# Interface mutations in a minibinder against a putative pterin-4-alpha-carbinolamine dehydratase

The surface covered by the binder on its target, a putative pterin-4-alpha-carbinolamine dehydratase, was mostly helical. One part, a loop and helix near the N terminus, presented several small side chains, including serine, threonine and proline. The other, a helix near the C terminus, mixed alanine and leucine with lysine and arginine.

Target sequence: MTERLSDTARKTVLGPLLDNGWELLGDRDAMRKTFKFKDFTEAFGWMTRAAMFAEKWDHHPEWSNTYNTVVVTLTTHDVDGLSALDAKLARKMDGL

Starting binder sequence: DEEEEGGELLVFKDKGIKAKYTKAALQVISELEELAEDEADKKKIRKLKKLLKEKAPEYHRDIIRQAAAIAGMMGMAKVAKRILKELEEIAASQ

Co-folded model of the target and the binder:
Amino acid sequence: MTERLSDTARKTVLGPLLDNGWELLGDRDAMRKTFKFKDFTEAFGWMTRAAMFAEKWDHHPEWSNTYNTVVVTLTTHDVDGLSALDAKLARKMDGL
Amino acid sequence: DEEEEGGELLVFKDKGIKAKYTKAALQVISELEELAEDEADKKKIRKLKKLLKEKAPEYHRDIIRQAAAIAGMMGMAKVAKRILKELEEIAASQ
């Protein structure tokens, strides 16, 4: 059962993500990162690879793409906030 | 060699800190289980989570160290370091 991240998990699990450019939102328990690529084809290819994991884990981002830029927001609606699934997908996105 | 000594036993002087540590330890292991990508790693973490629930809090430090080692092998070295740091800071706060 997915739950909101505990205070300890936010320091341990989210910490490295925040150090790597993910930012907490002020109005929602969510995090966001902007990814920049060389061109549209690289951005789209990256999104396709990320989508494979989002589908595998049944956990999908709120995201948009403009040319070489992809803005990703992660949150877990079922718990109205950040969960381990958000961190798991974020970690994968940082390594694709 | 884990029997090298229950010398790694935690000594809790404060009931509030003992409860805080115990809660944080279980939360961290549960999050690691969800973060694991393959079933082999999930099974290892699940075994440690069961052990955490069975053992008194004085034994939890070693279990957490083992969980952190698994996190490191999963490529989560920074998370592993933070887990150890945070749990030791809770234990030291008493």
């Amino acid at each position: 059962m997915t739950e909101r991240l505990s205070d300890t998990a936010r320091k341990t699990v989210l910490g490295p993500l925040l150090d790597n450019g993910w930012e907490l939102l002020g109005d929602r328990d969510a995090m966001r990162k902007t990814f920049k690529f060389k061109d549209f084809t690289e951005a789209f290819g990256w999104m396709t690879r990320a989508a494979m994991f989002a589908e595998k884990w049944d956990h999908h981002p709120e995201w948009s793409n403009t040319y070489n830029t992809v803005v990703v927001t992660l949150t877990t609606h079922d718990v109205d906030g950040l969960s381990a699934l958000d961190a798991k997908l974020a970690r994968k996105m940082d390594g694709l | 060699d884990e029997e090298e000594e229950g010398g790694e036993l935690l000594v809790f002087k404060d009931k509030g800190i003992k409860a805080k540590y115990t809660k944080a330890a279980l939360q961290v292991i549960s999050e690691l289980e969800e973060l694991a990508e393959d079933e082999a790693d999930k099974k290892k973490i699940r075994k440690l989570k069961k052990l955490l629930k069975e053992k008194a809090p004085e034994y939890h430090r070693d279990i957490i160290r083992q969980a952190a080692a698994i996190a490191g092998m999963m490529g989560m070295a920074k998370v592993a370091k933070r887990i150890l740091k945070e749990l030791e800071e809770i234990a030291a706060s008493q």

All structures described here, and all gains, losses and neutral effects, were computational estimates rather than measurements. Each candidate was made by mutating the parent sequence, meaning the best binder up to that point, and was compared with it. Target residues are labelled as such, and all others belong to the binder.

## Binder helix 1 and the following loop

E34I improved the predicted affinity for the target. The original glutamate, near the end of helix 1, lay against target A84 and L85 and formed a hydrogen bond with target T2. Isoleucine gave up that bond but retained the packing and a backbone hydrogen bond to target K88, while nearby E31 gained contact with target A84. A branched hydrocarbon probably suited this nonpolar patch better than a carboxylate, which is costly to shield from water. The candidate became the parent sequence.

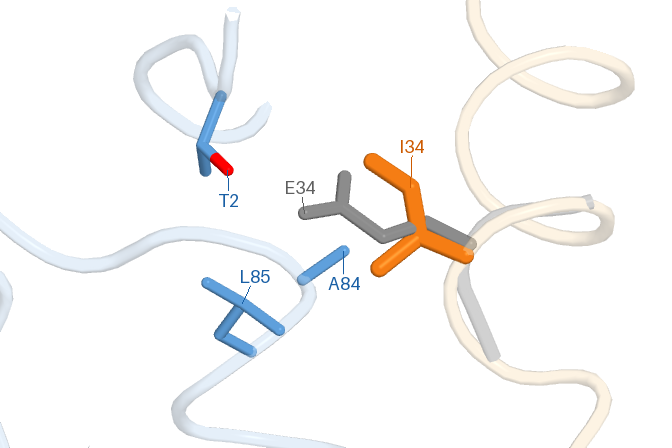
E34I beside target T2, A84 and L85, with the old side chain in gray, the new one in orange and target residues in blue. The close-ups each come from a single predicted structure, whose polar contacts are dashed; the description keeps to bonds found in a majority of the models.

When the A36D candidate was set against the parent sequence, its computed binding was far inferior. A36, in the loop after helix 1, had formed a hydrogen bond to target K88 through its backbone. An aspartate might seem a natural partner for that lysine, but no reliable complex was obtained. The side chain may have disturbed the loop or clashed electrostatically with neighbouring E37, and the mutation was dropped.

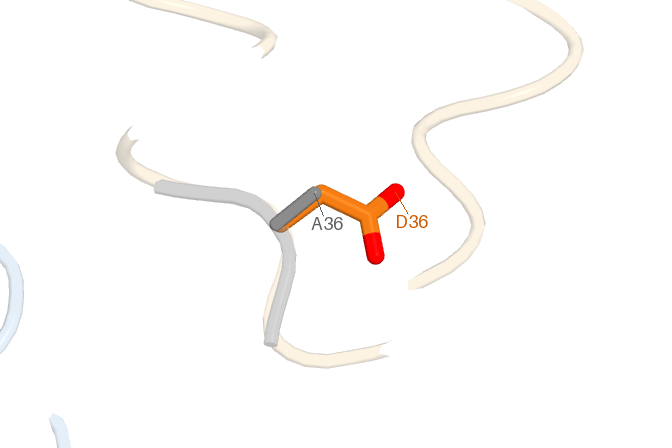
A36D, with no target residue near enough to be drawn.

For E31S/L35D, the predicted consequence for complex formation was a large loss. In the parent sequence, E31 on helix 1 touched target L5, A9 and A84 and hydrogen-bonded to both the backbone and side chain of target S6. One turn along, L35 rested against target V13, A87 and K88, so each residue spanned both parts of the site. The candidate could not be placed with confidence. Serine was plausibly too short and aspartate too polar for these roles, although their effects were not separated. Neither was kept.

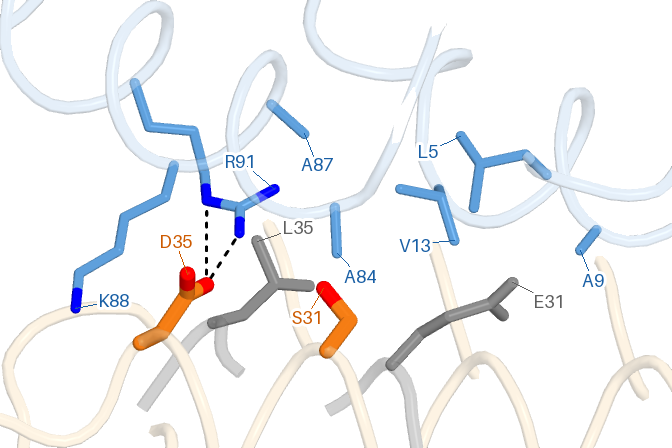
E31S/L35D with target L5, A9, V13, A84, A87, K88 and R91.

## The target's N-terminal helix and the binder's periphery

A24H/I83N greatly weakened the modelled affinity and was discarded. A24 on helix 1 had touched target T8 in the starting design, and I83 on helix 4 lay against target T12. The candidate's binding mode was uncertain, so its new contacts were unknown. Histidine may have crowded a small space, or asparagine may have been a poor substitute for a hydrocarbon beside the threonine.

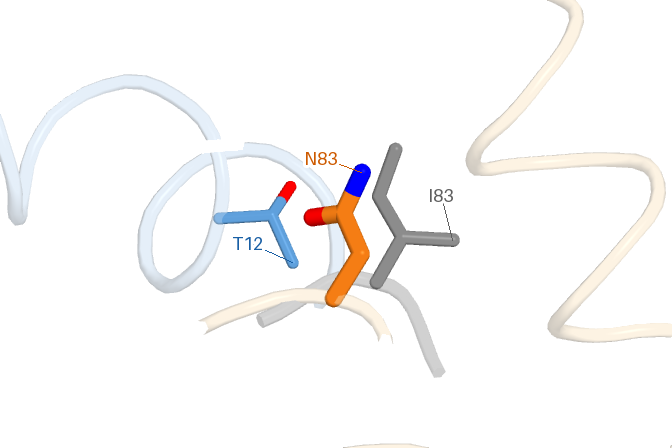
I83N and target T12.

Compared with the parent sequence, I45L/V79T showed superior predicted binding. Position 45, on helix 2, made no lasting contact with the target as either residue. On helix 4, V79 had leaned on target V13 and P16, whereas T79 lay against target T12 and hydrogen-bonded to its backbone. Threonine resembles valine in shape but carries a hydroxyl, so the new bond offered a plausible explanation, though an internal effect of L45 could not be excluded. Both mutations were carried forward.

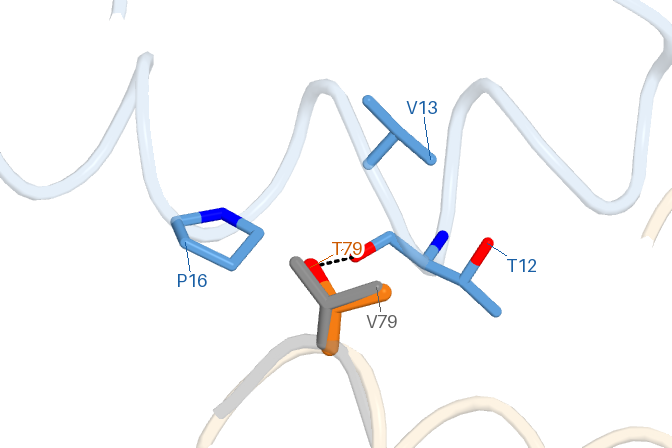
V79T with target T12, V13 and P16.

V28S/R82M brought a large loss in computed complex formation. R82 on helix 4 had extended across target T12, G15 and P16, forming a hydrogen bond to the backbone of target K11 and a salt bridge with target D19. Methionine touched only target T8 and T12, while serine on helix 1 lost the contact of V28 with target T8.

Elsewhere, E31 parted from target L5 and A9, K78 parted from target P16, and E86 gained a hydrogen bond to target T8. These scattered changes suggested that the binder had shifted on the surface. The parent sequence was retained.

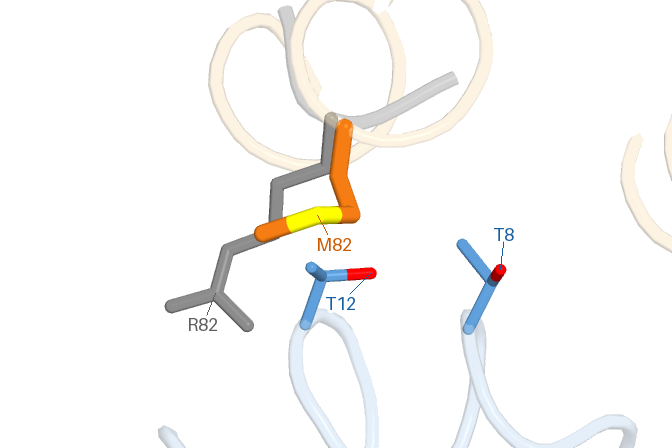
R82M with target T8 and T12, the old binder superimposed on the new pose.

G16K/D62A left the predicted affinity essentially as it was. Neither position 16 on helix 1 nor position 62 on helix 3 engaged the target consistently, before or after mutation. Together the mutations made the binder more positive, which appeared to matter little at these sites. They were not adopted.

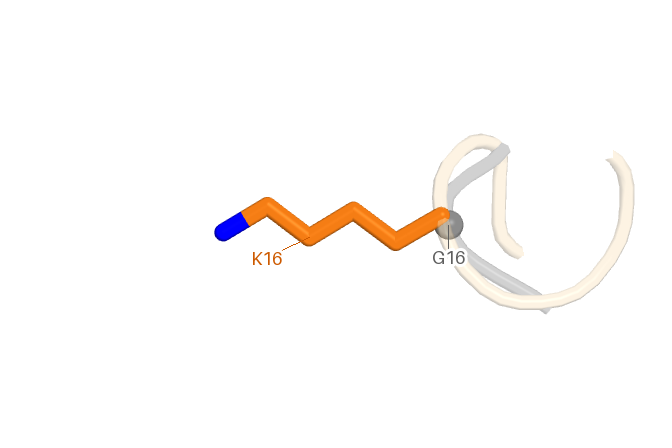
G16K, with no target residue close enough to appear.

Against the parent sequence, V28L was practically indistinguishable in modelled binding. The longer side chain on helix 1 kept its contact with target T8 and also reached target A9, and T79 gained contact with target V13. The site evidently had room for a larger aliphatic residue, but the extra contacts brought no clear benefit. Valine stayed.

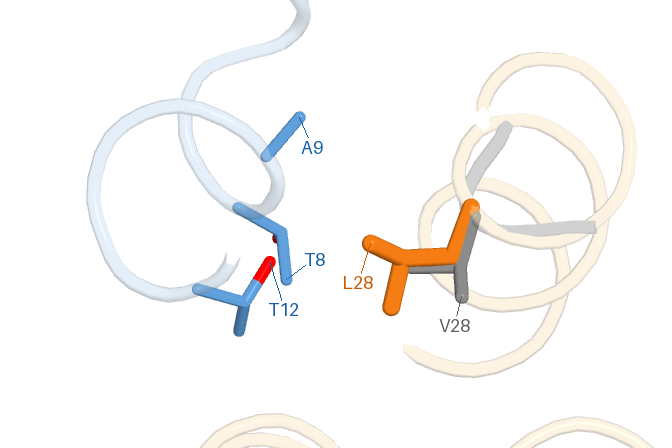
V28L with target T8, A9 and T12.

## The target's C-terminal helix and binder helix 4

The expected effect of M76D/K78M on complex formation was a large loss. In the loop before helix 4, aspartate preserved the contact of M76 with target R91 and added a salt bridge to it. On helix 4, M78 touched target P16 as lysine had, while T79 lost its packing against target T12. These contacts did not readily explain so large a decline. One possibility was that the salt bridge failed to repay the cost of removing water from the aspartate. The pair was rejected.

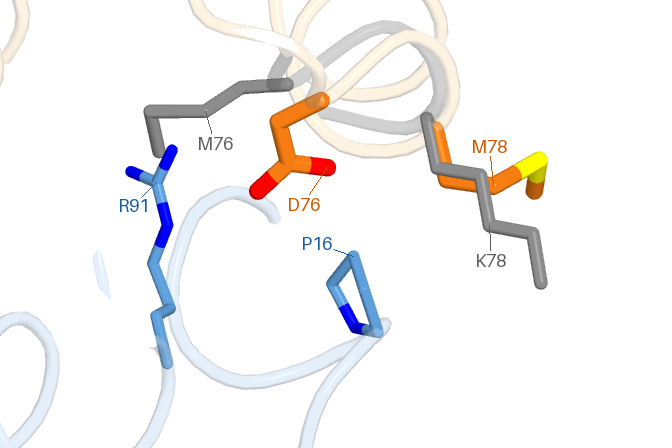
M76D/K78M with target P16 and R91.

I34D/M76I sharply reduced the predicted affinity and was not retained. In the parent sequence, I34 covered target A84 and L85 and M76 lay along target R91, but the candidate gave no dependable arrangement to compare. Aspartate returned a charge to the nonpolar patch, on a shorter side chain than the original glutamate, and isoleucine lacked the reach and flexibility of methionine. Either could have been responsible.

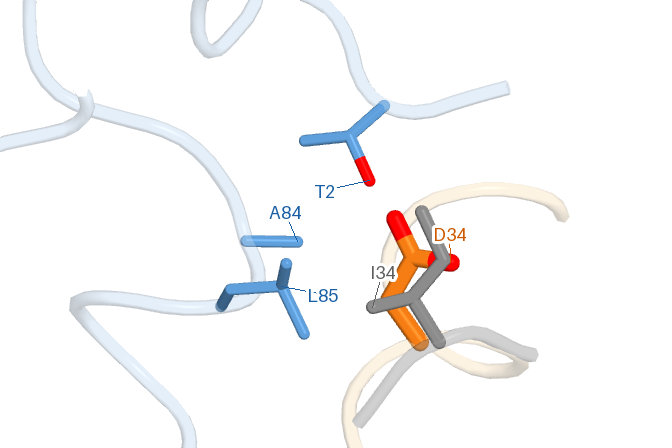
I34D with target T2, A84 and L85, the candidate superimposed on the earlier design's pose.

The I34W/E37W candidate was far inferior to the parent sequence in computed binding. Besides replacing the isoleucine facing target A84 and L85, it removed the loop glutamate that touched target W57 and formed a salt bridge with target K92. Its position on the target was unresolved. Tryptophan could not supply that charge pairing, and the bulky rings may not have fitted. Both mutations were set aside.

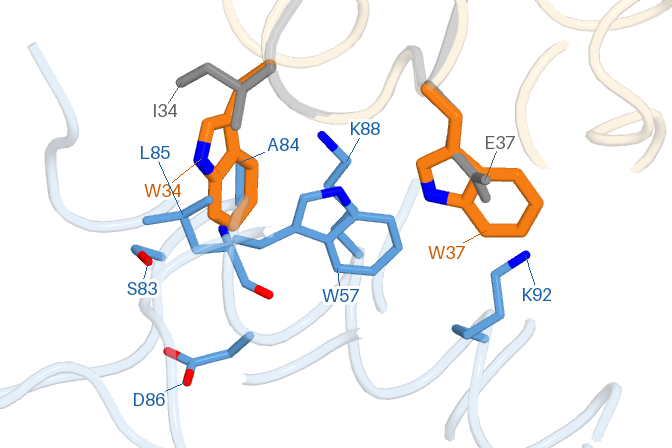
I34W/E37W overlaid on the earlier design's pose, with target residues including W57, A84, L85, K88 and K92.

For I34Q/L87Y, the modelled result was a large loss in complex formation. L87 on helix 4 had only grazed target T8, while I34 sat on target A84 and L85. No trustworthy complex emerged. A polar amide may have matched the patch at position 34 poorly, but the tyrosine could also have contributed, and the parent sequence stood.

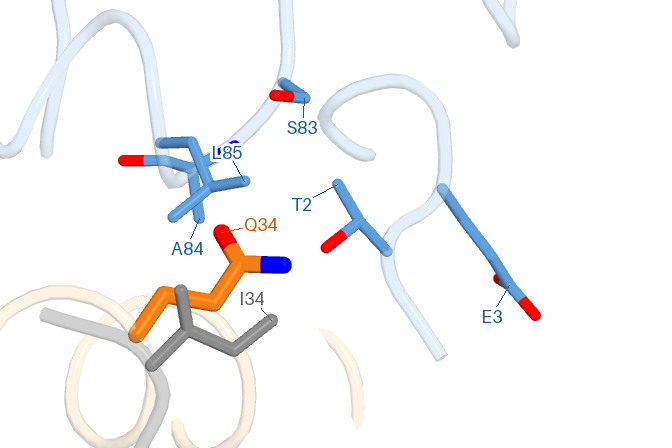
I34Q overlaid on the earlier design's pose, with target T2, E3, S83, A84 and L85.

I34M/R82Y strongly weakened the expected affinity. Methionine reproduced the contacts of I34, including the backbone hydrogen bond to target K88. Tyrosine still covered target T12, G15 and P16, but it lost the bond to the backbone of target K11 and offered target D19 a hydrogen bond in place of a salt bridge. Together with the earlier R82M candidate, this suggested that arginine's charged group mattered beyond its packing, although neither candidate isolated position 82. The mutations were discarded.

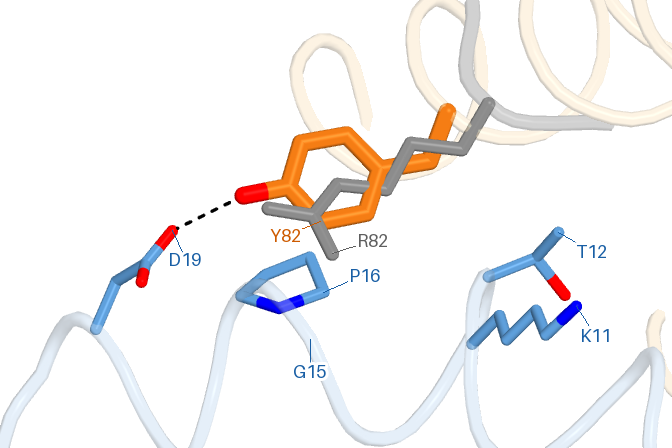
R82Y with target K11, T12, G15, P16 and D19.

## The surfaces around target T8 and R91

Set against the parent sequence, E86H was inferior in predicted binding. E86 on helix 4 had touched target K11 and T12 and formed a salt bridge with the lysine. Histidine remained against target K11 but exchanged target T12 for target T8, to which it hydrogen-bonded, and T79 gained contact with target V13. The new interactions of the mostly neutral histidine apparently did not make up for the lost ion pair, and glutamate was kept.

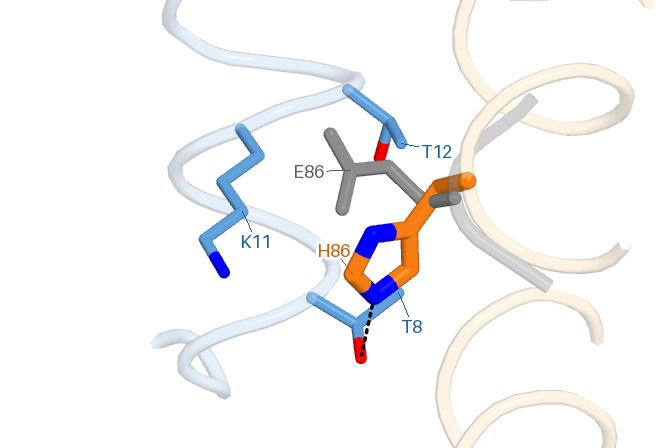
E86H with target T8, K11 and T12.

A56S/L87F produced a gain in computed complex formation. Loop position 56 had no persistent contact with the target in either form. At position 87, where leucine had scarcely reached target T8, phenylalanine settled against it. The larger, flat side chain probably filled space at the interface, although an indirect contribution from S56 remained possible. Both mutations entered the parent sequence.

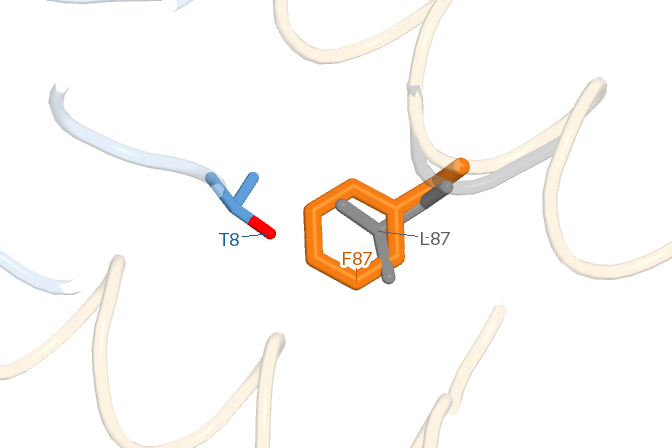
L87F and target T8.

I34D/M74E greatly lowered the predicted affinity and was dropped. M74 on helix 3 had made only glancing contact with target R91. Glutamate could in principle pair with that arginine, but the model was too uncertain to show it. Because the earlier I34D candidate had fared similarly with a different partner, a carboxylate facing target A84 and L85 was the likelier cause, though this was unproven.

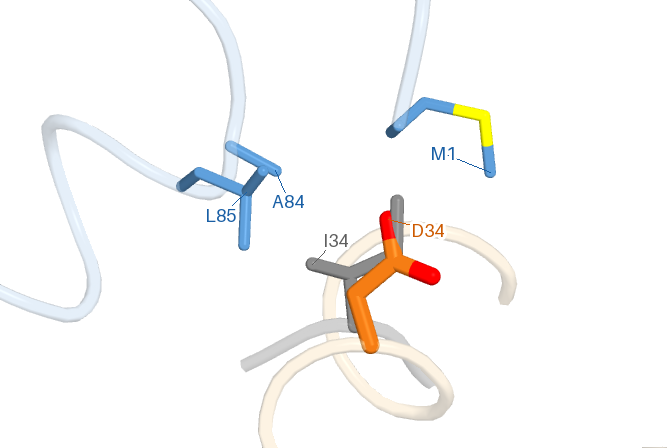
I34D with target M1, A84 and L85, the candidate placed on the earlier design's pose.

Relative to the parent sequence, the modelled binding of Q27T/L35W was far inferior. On helix 1, Q27 had touched target S6, and L35 had fitted among target V13, A87 and K88. The candidate found no well-defined placement. Tryptophan may have been too large for the leucine's space, while threonine is shorter than glutamine and less favourable in a helix. Neither was adopted.

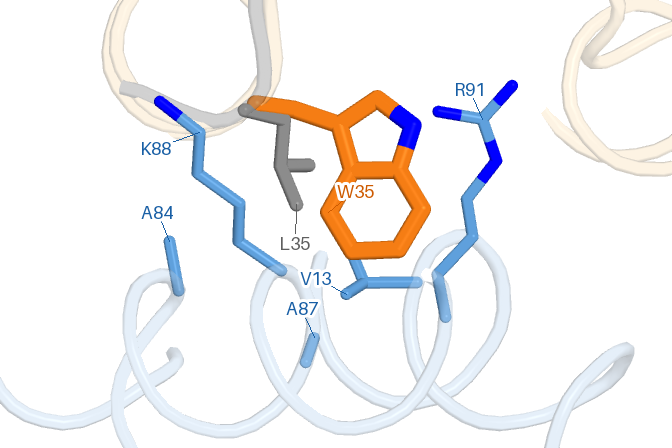
L35W with target V13, A84, A87, K88 and R91.

## The interface as a whole

The best design carried E34I/I45L/A56S/V79T/L87F. Its predicted binding was far better than that of the starting design, and its interface was modelled with confidence.

Final binder sequence: DEEEEGGELLVFKDKGIKAKYTKAALQVISELEILAEDEADKKKLRKLKKLLKEKSPEYHRDIIRQAAAIAGMMGMAKTAKRILKEFEEIAASQ

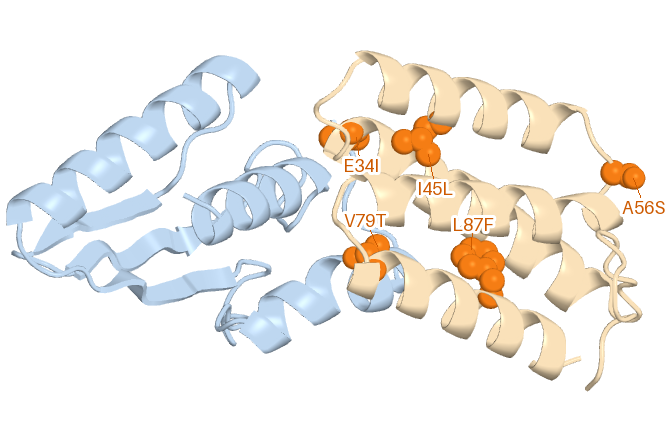
The final complex, with the target in pale blue, the binder in pale orange and side chains that differ from the start as orange spheres.

On helix 1, the predictions favoured medium-sized aliphatic residues, with I34 against target A84 and L85, and L35 against target V13, A87 and K88. Nearby, the favoured designs retained E31 for hydrogen bonding to target S6, alanine at loop position 36, and E37 opposite target K92. Either valine or leucine served at position 28.

On helix 4, they favoured polar groups matched to particular partners: T79 with the backbone of target T12, R82 with target D19, and E86 with target K11. Nonpolar side chains flanked these, with M76 of the preceding loop on target R91, I83 on target T12 and F87 on target T8.

The clearest substitutions to avoid were A36D and E86H, each tested alone. On the weaker evidence of paired mutations, the predictions also disfavoured aspartate or tryptophan at positions 34 and 35, replacement of R82, and new acidic residues facing target R91, even where a salt bridge formed.